Interviewer: The site's only cysteine lies on a strand of our target, a bacterial sugar phosphate isomerase/epimerase. The binder is an antibody Fv.

The target sequence is: MPKRKQMLHILKTPTDDLQRTFMYALSLGYSCLQIPLFEMEGEAPDYDELIDLIFDFDEVICWW

The starting design is: VH: QVQLQQSGPRLVRPSQTLSLTCAISGDSSSIGYFPWSWIRQSPSRGLEWLGRTGAYFPWRNDYAVSVKSRITVNPDTSRNQFTLQLNSVTPEDTALYYCARPGFPILDLGIWGQGTLVTVSS VL: QSALTQPASVSGSPGQSITISCTGTSSDFGRRLLVSWYQQHPDKAPKVLLYERRPRPSGVSSRFSGSKSGNTASLTISGLQAEDQADYHCSSLDDDFLVVFGGGTKLTVL

Here is the predicted structure of the unmutated complex.
């Protein structure tokens, strides 16, 4: 039964190499999901769903 | 609107490698930021999620336990496409193969390719 | 086997309500118990019908609703119509965010 903590990465803009290096280091030991908000064309995000998702994770990091 | 166009051979012999390609088109989609998935469907097994890319953050791709030893999903950012390789196929791997992108959030499969029927037979 | 369990078939008459179940283990559903439902008409790719904890997608009738209790999720279709005849699939995410599908349910409208 896995007991790893869960981390959510929210990307507001495209990332650079330094940010990706930090993302990798911070993600060690976590199960991770990534949400590229800037790629969600044609549909406004359902912010209630996003908020619910955020509170389900152990750690949330937003990148801009 | 994002569209997924699949290509690849429709007949593969047992013990060979099944290889499929999914090309991504649309104004704002980028292969590097979404975990693109492969799914297959057969009458006997229904829908089976096979795996997905790790995108720009390749601490690993994720694969279903049932195929983990035989599967690779590879992104090709220069061509805006990704591929499925399934090694050592048997007739049990005969199925309709789909590629898919998550909707929003990435917890569902909101956008699907058209499907490619692959037959594994001598 | 990691597949979620769905009935192989269900049927109903126009105007009736029907429910399709989707049952797994705690490891199949993970701690989030996030379930999605897909509708698939013959010779077409599946189409997402319901998301857990999201507003209904645009163009999806309010006749479709989802619920869950324990390790069972349910899709309810009220006011059954002929165009509802299709295959219905559930899916969930486990704690490592791997996707698990149900075996699928063929709905026949009599």
């Amino acid at each position: 039964m896995p007991k790893r903590k869960q981390m959510l990465h929210i990307l507001k803009t495209p990332t650079d190499d330094l940010q990706r290096t930090f993302m990798y280091a911070l993600s060690l030991g976590y199960s991770c999901l990534q949400i590229p908000l800037f790629e969600m064309e044609g549909e406004a995000p359902d912010y209630d769903e996003l908020i619910d998702l955020i509170f389900d994770f152990d750690e949330v990091i937003c990148w801009w | 609107q994002v569209q997924l166009q699949q290509s690849g051979p429709r007949l593969v012999r047992p013990s060979q490698t099944l290889s499929l390609t999914c090309a991504i088109s649309g104004d704002s989609s980028s292969i590097g930021y979404f975990p693109w998935s492969w799914i297959r469907q057969s009458p006997s097994r229904g829908l089976e999620w096979l795996g997905r890319t790790g995108a720009y953050f390749p601490w690993r791709n994720d694969y279903a336990v049932s195929v983990k030893s035989r599967i690779t999903v590879n992104p090709d950012t220069s061509r805006n496409q990704f591929t499925l390789q399934l090694n050592s196929v048997t007739p049990e791997d005969t199925a309709l193969y789909y590629c898919a992108r998550p909707g929003f959030p990435i917890l569902d499969l909101g956008i699907w390719g058209q499907g490619t029927l692959v037959t594994v037979s001598s | 086997q990691s597949a979620l369990t769905q009935p192989a078939s269900v049927s109903g008459s126009p105007g009736q309500s029907i429910t399709i179940s989707c049952t797994g283990t705690s490891s199949d559903f993970g701690r989030r118990l996030l379930v999605s439902w897909y509708q698939q008409h013959p010779d077409k790719a599946p189409k997402v019908l319901l998301y857990e904890r999201r507003p209904r997608p645009s163009g999806v009738s309010s006749r479709f609703s989802g619920s869950k209790s324990g390790n069972t999720a349910s899709l309810t279709i009220s006011g059954l119509q002929a165009e509802d005849q299709a295959d219905y699939h559930c899916s969930s995410l486990d704690d490592d965010f791997l996707v698990v599908f149900g075996g699928g349910t063929k709905l026949t409208v009599l």

Designer: All structures and binding changes here are computed predictions rather than observations. Numbering is sequential along each chain, and residues without a chain label belong to the target. Each step builds on the baseline, the best design so far.

Interviewer: What does heavy-chain S29->K + light-chain F97->N do?

Designer: The CDR-H1 serine grazes E39, and the CDR-L3 phenylalanine covers Q6, S31, C32, L33 and F57. Predicted affinity is about the same, so neither change stays. Lysine rests against E39, while asparagine hydrogen-bonds to Q6 and S31, perhaps offsetting lost packing.

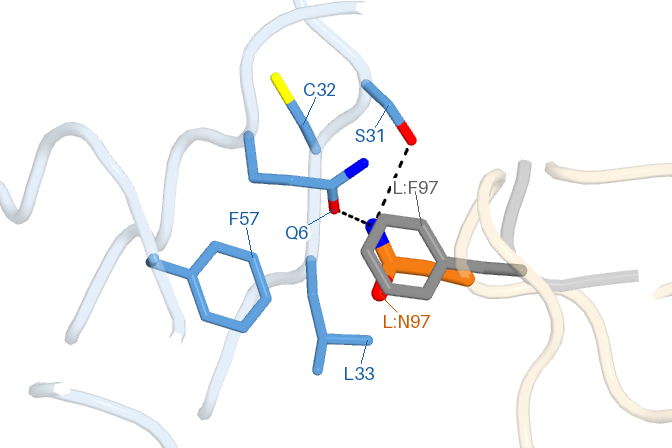
Light-chain F97->N, old side chain gray and new orange, with target Q6, S31, C32, L33 and F57 in blue. Dashes in these pictures mark polar contacts in a single prediction; the text counts only contacts that most of the models share.

Interviewer: And heavy-chain Y33->S + P105->L?

Designer: The CDR-H1 tyrosine touches L11, P14, P36, F38 and E39 and hydrogen-bonds to T15 and Q34; the CDR-H3 proline meets E49 and L53. The prediction comes out about level. In a shifted pose, serine keeps only F38 and leucine meets I35 and L53. A new salt bridge from heavy-chain R101 to E39 may compensate.

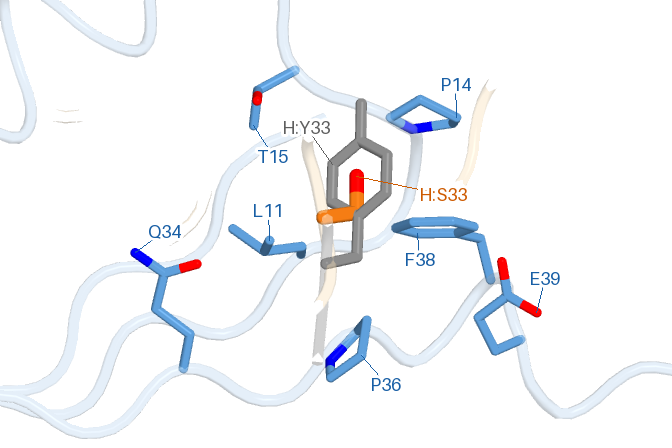
Heavy-chain Y33->S with target L11, T15, P36 and F38.

Interviewer: What about heavy-chain S29->V + light-chain R32->Y?

Designer: The serine brushes E39; the CDR-L1 arginine hydrogen-bonds to Q6 and the D56 backbone and touches F57. Predicted affinity hardly moves. Valine stays peripheral, and tyrosine keeps the D56 contacts, which may suffice.

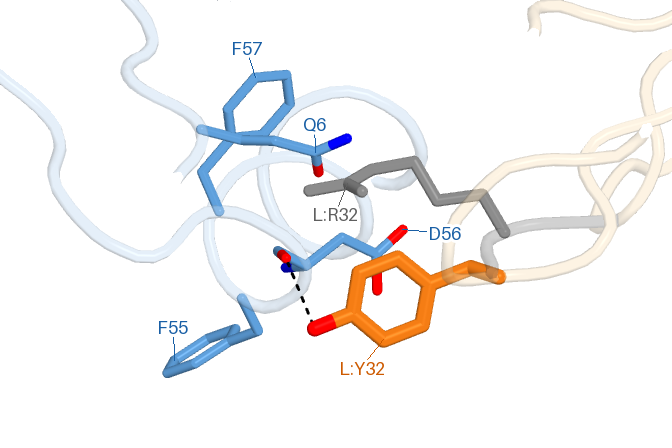
Light-chain R32->Y with target Q6, D56 and F57.

Interviewer: Next is heavy-chain P105->M + light-chain P55->E.

Designer: The first proline lies against E49 and L53, the second, in CDR-L2, against D46. Predicted binding is essentially unchanged. Methionine reaches M40 and glutamate finds no lasting partner, suggesting neither proline's contacts are essential here.

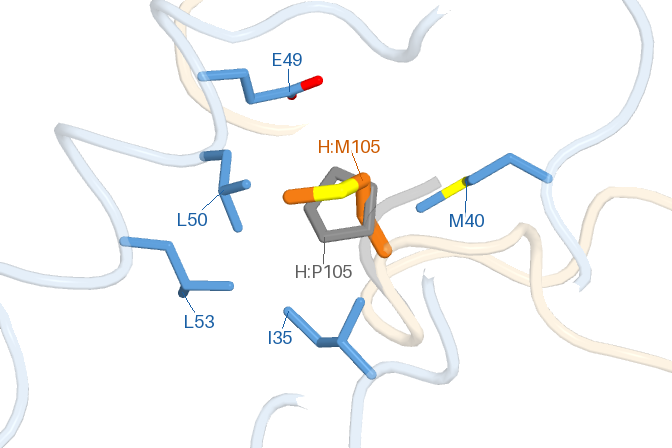
Heavy-chain P105->M with target M40, E49 and L53.

Interviewer: How does heavy-chain R60->Y + light-chain P55->G fare?

Designer: The CDR-H2 arginine sits near R4, another positive charge, and the proline touches D46. Predicted affinity is higher, making this the baseline. Tyrosine lies along L33 and Q34 and hydrogen-bonds to the Q34 backbone; glycine makes no stable contact. Trading repulsion for strand contacts probably helps, though the changes aren't separated.

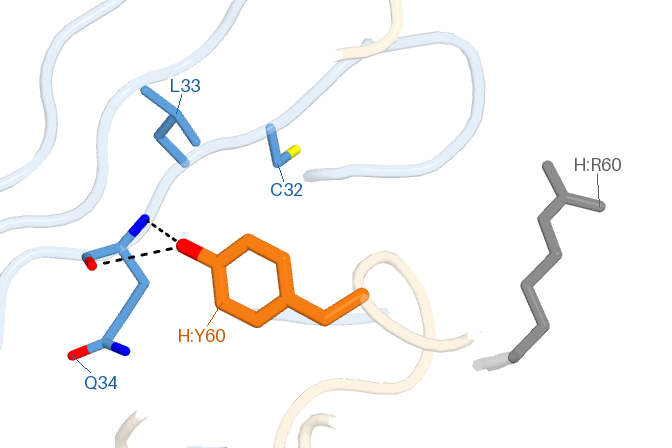
Heavy-chain R60->Y with target C32, L33 and Q34, the old binder overlaid on the new pose.

Interviewer: Then heavy-chain Y33->S + light-chain R31->K?

Designer: The tyrosine contacts L11, T15, Q34, P36 and F38; the CDR-L1 arginine bonds to Q6 and pairs with D58. Predicted affinity is far lower. No reliable pose emerges, so contacts cannot explain the drop.

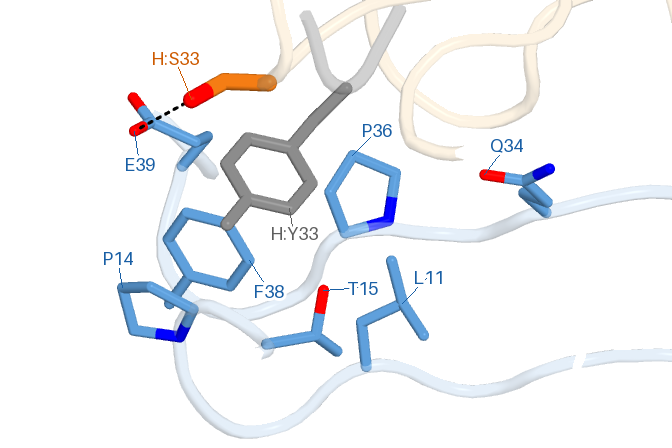
Heavy-chain Y33->S with target L11, T15, Q34, P36 and F38.

Interviewer: What happens with heavy-chain P58->I + light-chain D95->G?

Designer: The CDR-H2 proline touches Y24. The CDR-L3 aspartate pairs with K3, its backbone bonding to Q6 and S31. This variant is predicted to bind more weakly. The pose moves, isoleucine loses Y24, and glycine keeps only the Q6 bond. Lost charge pairing and a looser loop could contribute.

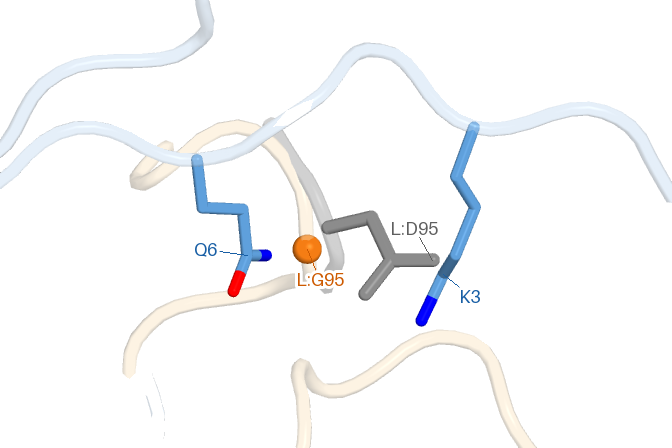
Light-chain D95->G with target K3 and Q6.

Interviewer: And heavy-chain S30->Y + Y33->S?

Designer: In CDR-H1, the serine skims E39, while the tyrosine spans L11, T15, Q34, P36 and F38. Predicted affinity decreases. The new tyrosine finds no steady partner and the new serine touches only F38, so a nearby ring apparently cannot replace the original.

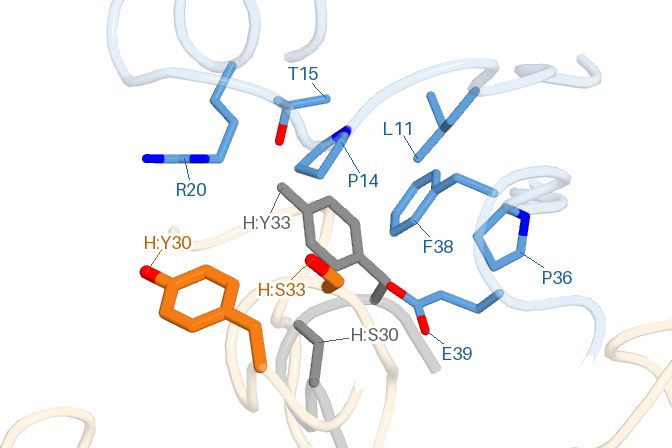
Heavy-chain S30->Y + Y33->S with target L11, P36, F38 and E39.

Interviewer: What about light-chain R53->N alone?

Designer: This CDR-L2 arginine forms a salt bridge with E49. The change comes out behind in the prediction. Asparagine holds no contact and the pose shifts, suggesting that this acidic helix favors a long, positive side chain.

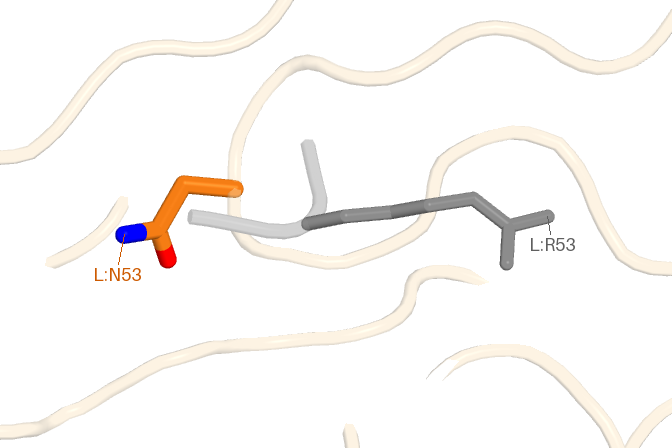
Light-chain R53->N, the old binder overlaid on the new pose, with no target residue near enough to draw.

Interviewer: The next step is light-chain R56->A + F97->W.

Designer: The CDR-L2 arginine has no regular partner; the phenylalanine covers the patch around C32. Predicted affinity stays similar. Alanine is also free, while tryptophan keeps Q6, L33 and F57 and hydrogen-bonds to S31. Light-chain D96 loses its own S31 bond, so the exchange may be even.

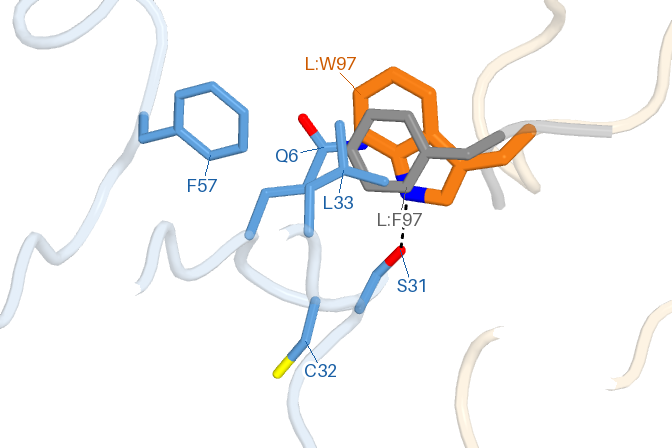
Light-chain F97->W with target Q6, S31, L33 and F57.

Interviewer: And heavy-chain F104->G?

Designer: This CDR-H3 ring rests on M40 and P45. Removing it makes little difference to predicted binding. Glycine only grazes M40 and E43, but neighbors may compensate: heavy-chain P105 reaches P45, and heavy-chain I106 reaches L53.

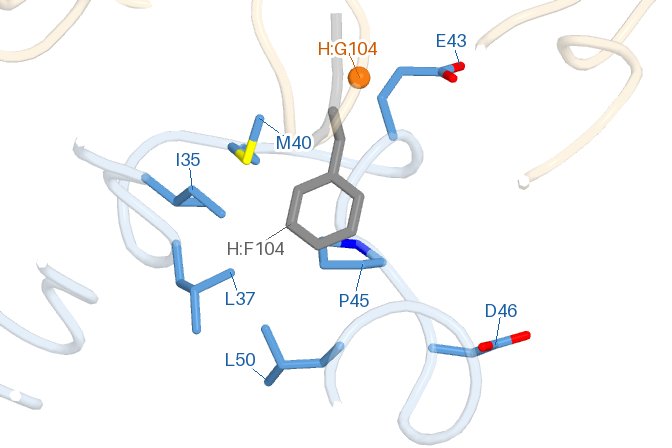
Heavy-chain F104->G with target M40, E43 and P45.

Interviewer: How about heavy-chain F104->I + light-chain F97->Y?

Designer: The first ring meets M40 and P45, the second Q6, S31, C32, L33 and F57. Predicted affinity is lower. Isoleucine keeps only M40, and tyrosine loses C32. A hydroxyl may suit that partly nonpolar patch poorly, but this step doesn't isolate it.

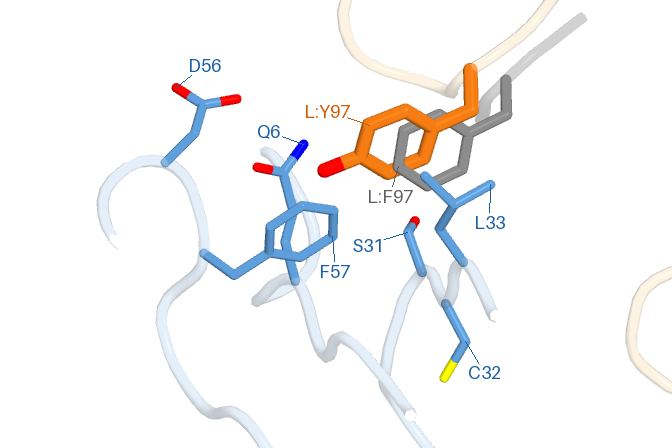
Light-chain F97->Y with target Q6, S31, C32, L33 and F57.

Interviewer: And heavy-chain F104->I + light-chain R53->K?

Designer: The ring again starts on M40 and P45, and the arginine on E49. The prediction is roughly a tie, so the baseline stands. Isoleucine moves to E43 and A44, and lysine pairs with D56, plausibly preserving the attraction to the acidic helix.

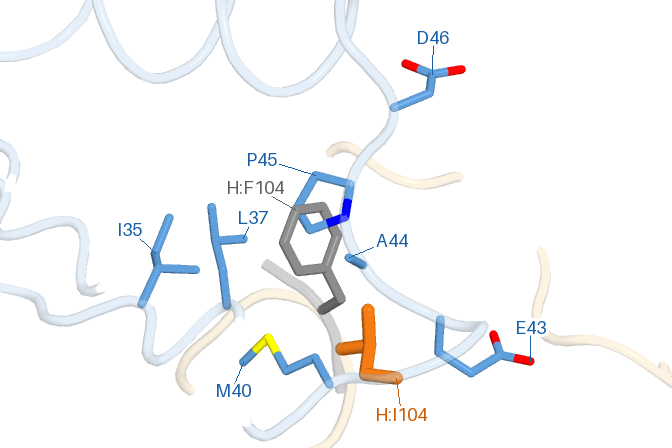
Heavy-chain F104->I with target M40, E43, A44 and P45.

Interviewer: What does heavy-chain L107->T do?

Designer: This CDR-H3 leucine touches L33 and L53. The variant is predicted to bind far more tightly and becomes the baseline. Threonine keeps L53, heavy-chain Y60 gains a hydrogen bond to Q34, and heavy-chain Y33 loses bonds to T15 and Q34. A smaller side chain may let the loops settle better, though the contacts don't explain so large a gain.

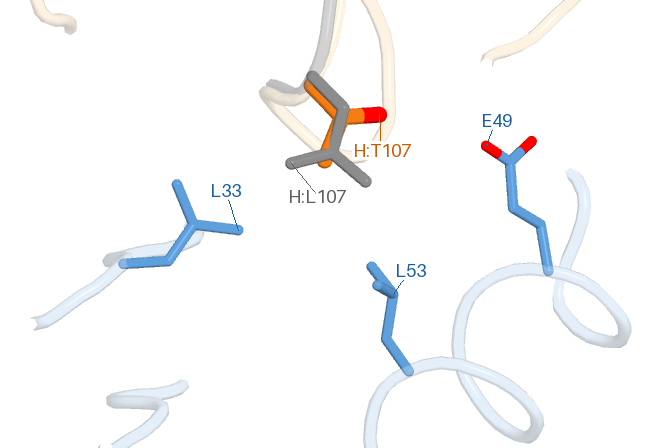
Heavy-chain L107->T with target L33, E49 and L53.

Interviewer: Then heavy-chain Y60->R + P105->L?

Designer: The tyrosine now touches C32 and bonds to Q34; the proline meets E49 and L53. Predicted affinity decreases sharply. Arginine is back beside R4, and leucine lies against E49 and L50. Renewed repulsion and lost strand contacts are likely causes, although leucine may contribute.

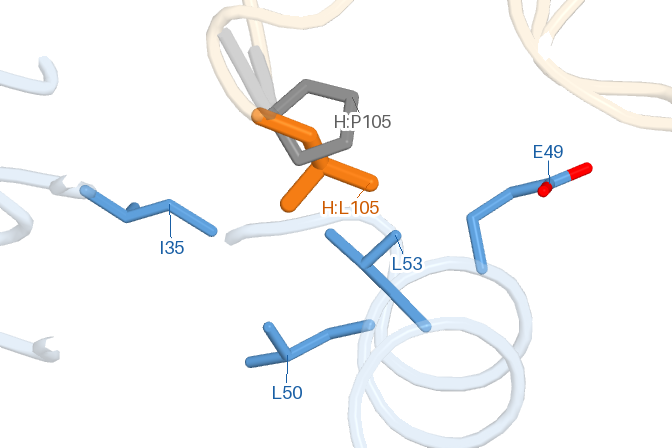
Heavy-chain P105->L with target E49, L50 and L53.

Interviewer: What about light-chain R31->G + R53->K?

Designer: The first arginine now touches K3 and Q6 and bonds to the R4 backbone; the second pairs with D56. This comes out ahead in the prediction, and both changes join the baseline. Glycine has no lasting contact, lysine pairs with E49, and light-chain D96 gains a salt bridge to R4. Removing positive charge near K3 and R4 may help, but neither change is tested alone.

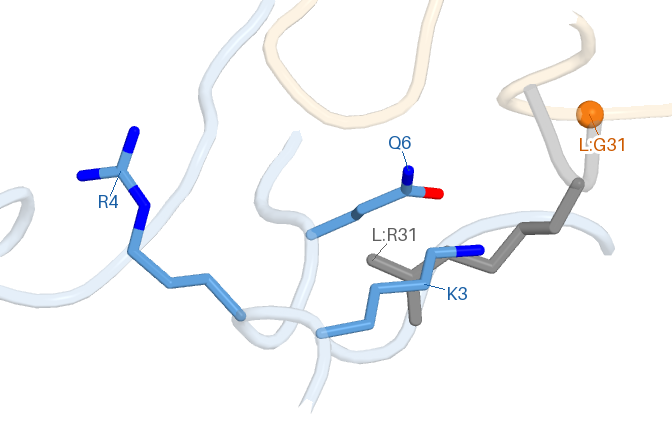
Light-chain R31->G with target K3, R4 and Q6.

Interviewer: And heavy-chain P105->H + light-chain R54->Y?

Designer: The proline rests on L53, while the CDR-L2 arginine has no steady partner. Predicted affinity is much lower. Histidine hydrogen-bonds to E49, which tyrosine merely brushes. The pose shifts and heavy-chain Y60 loses its C32 contact and Q34 bond, so the new rings may displace the binder.

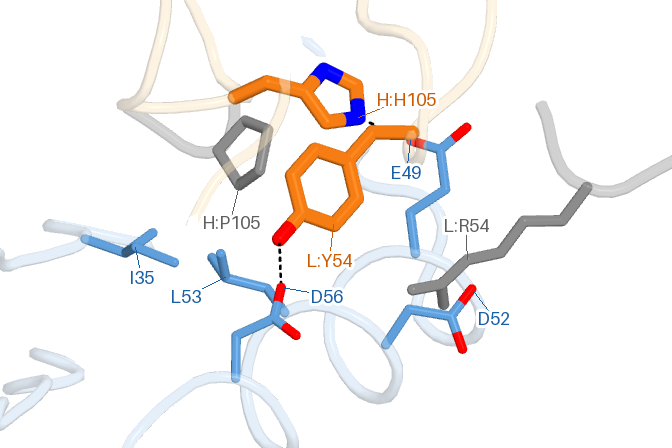
Heavy-chain P105->H + light-chain R54->Y with target E49, D52, L53 and D56.

Interviewer: Which design ranks highest overall?

Designer: The one carrying heavy-chain R60->Y + L107->T and light-chain R31->G + R53->K + P55->G. Its predicted affinity is far higher than the start's, with a confidently modelled interface.

Its sequence is: VH: QVQLQQSGPRLVRPSQTLSLTCAISGDSSSIGYFPWSWIRQSPSRGLEWLGRTGAYFPWYNDYAVSVKSRITVNPDTSRNQFTLQLNSVTPEDTALYYCARPGFPITDLGIWGQGTLVTVSS VL: QSALTQPASVSGSPGQSITISCTGTSSDFGGRLLVSWYQQHPDKAPKVLLYEKRGRPSGVSSRFSGSKSGNTASLTISGLQAEDQADYHCSSLDDDFLVVFGGGTKLTVL

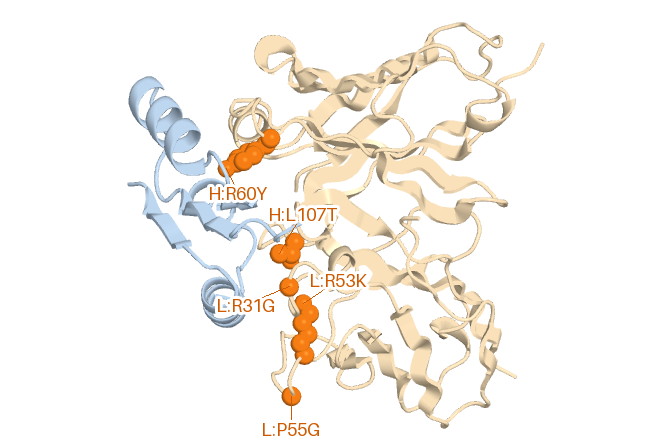
The final complex, target pale blue and binder pale orange, with side chains that differ from the start as orange spheres.

Interviewer: So what does this target want from a binder?

Designer: The predictions favor aromatic rings along the cysteine's strand: heavy-chain Y60 on C32 and Q34, heavy-chain Y33 around P36 and F38, and light-chain F97 on S31 through L33, although tryptophan and asparagine appear tolerated at that last position. Heavy-chain F57 and W59 cover the target helix around R20 and M23. Near L53, they favor threonine over leucine at heavy-chain 107, and nothing tried improves on proline at heavy-chain 105. Heavy-chain F104 packs broadly, yet appears replaceable where tested.

They also favor complementary charges: lysine or arginine at light-chain 53 facing the acidic helix, and aspartates at light-chain 95 and 96 facing K3 and R4. They argue against arginine at heavy-chain 60, and against adding rings together at heavy-chain 105 and light-chain 54. Shrinking heavy-chain Y33 is risky too, since two of the three variants that do so have lower predicted affinity.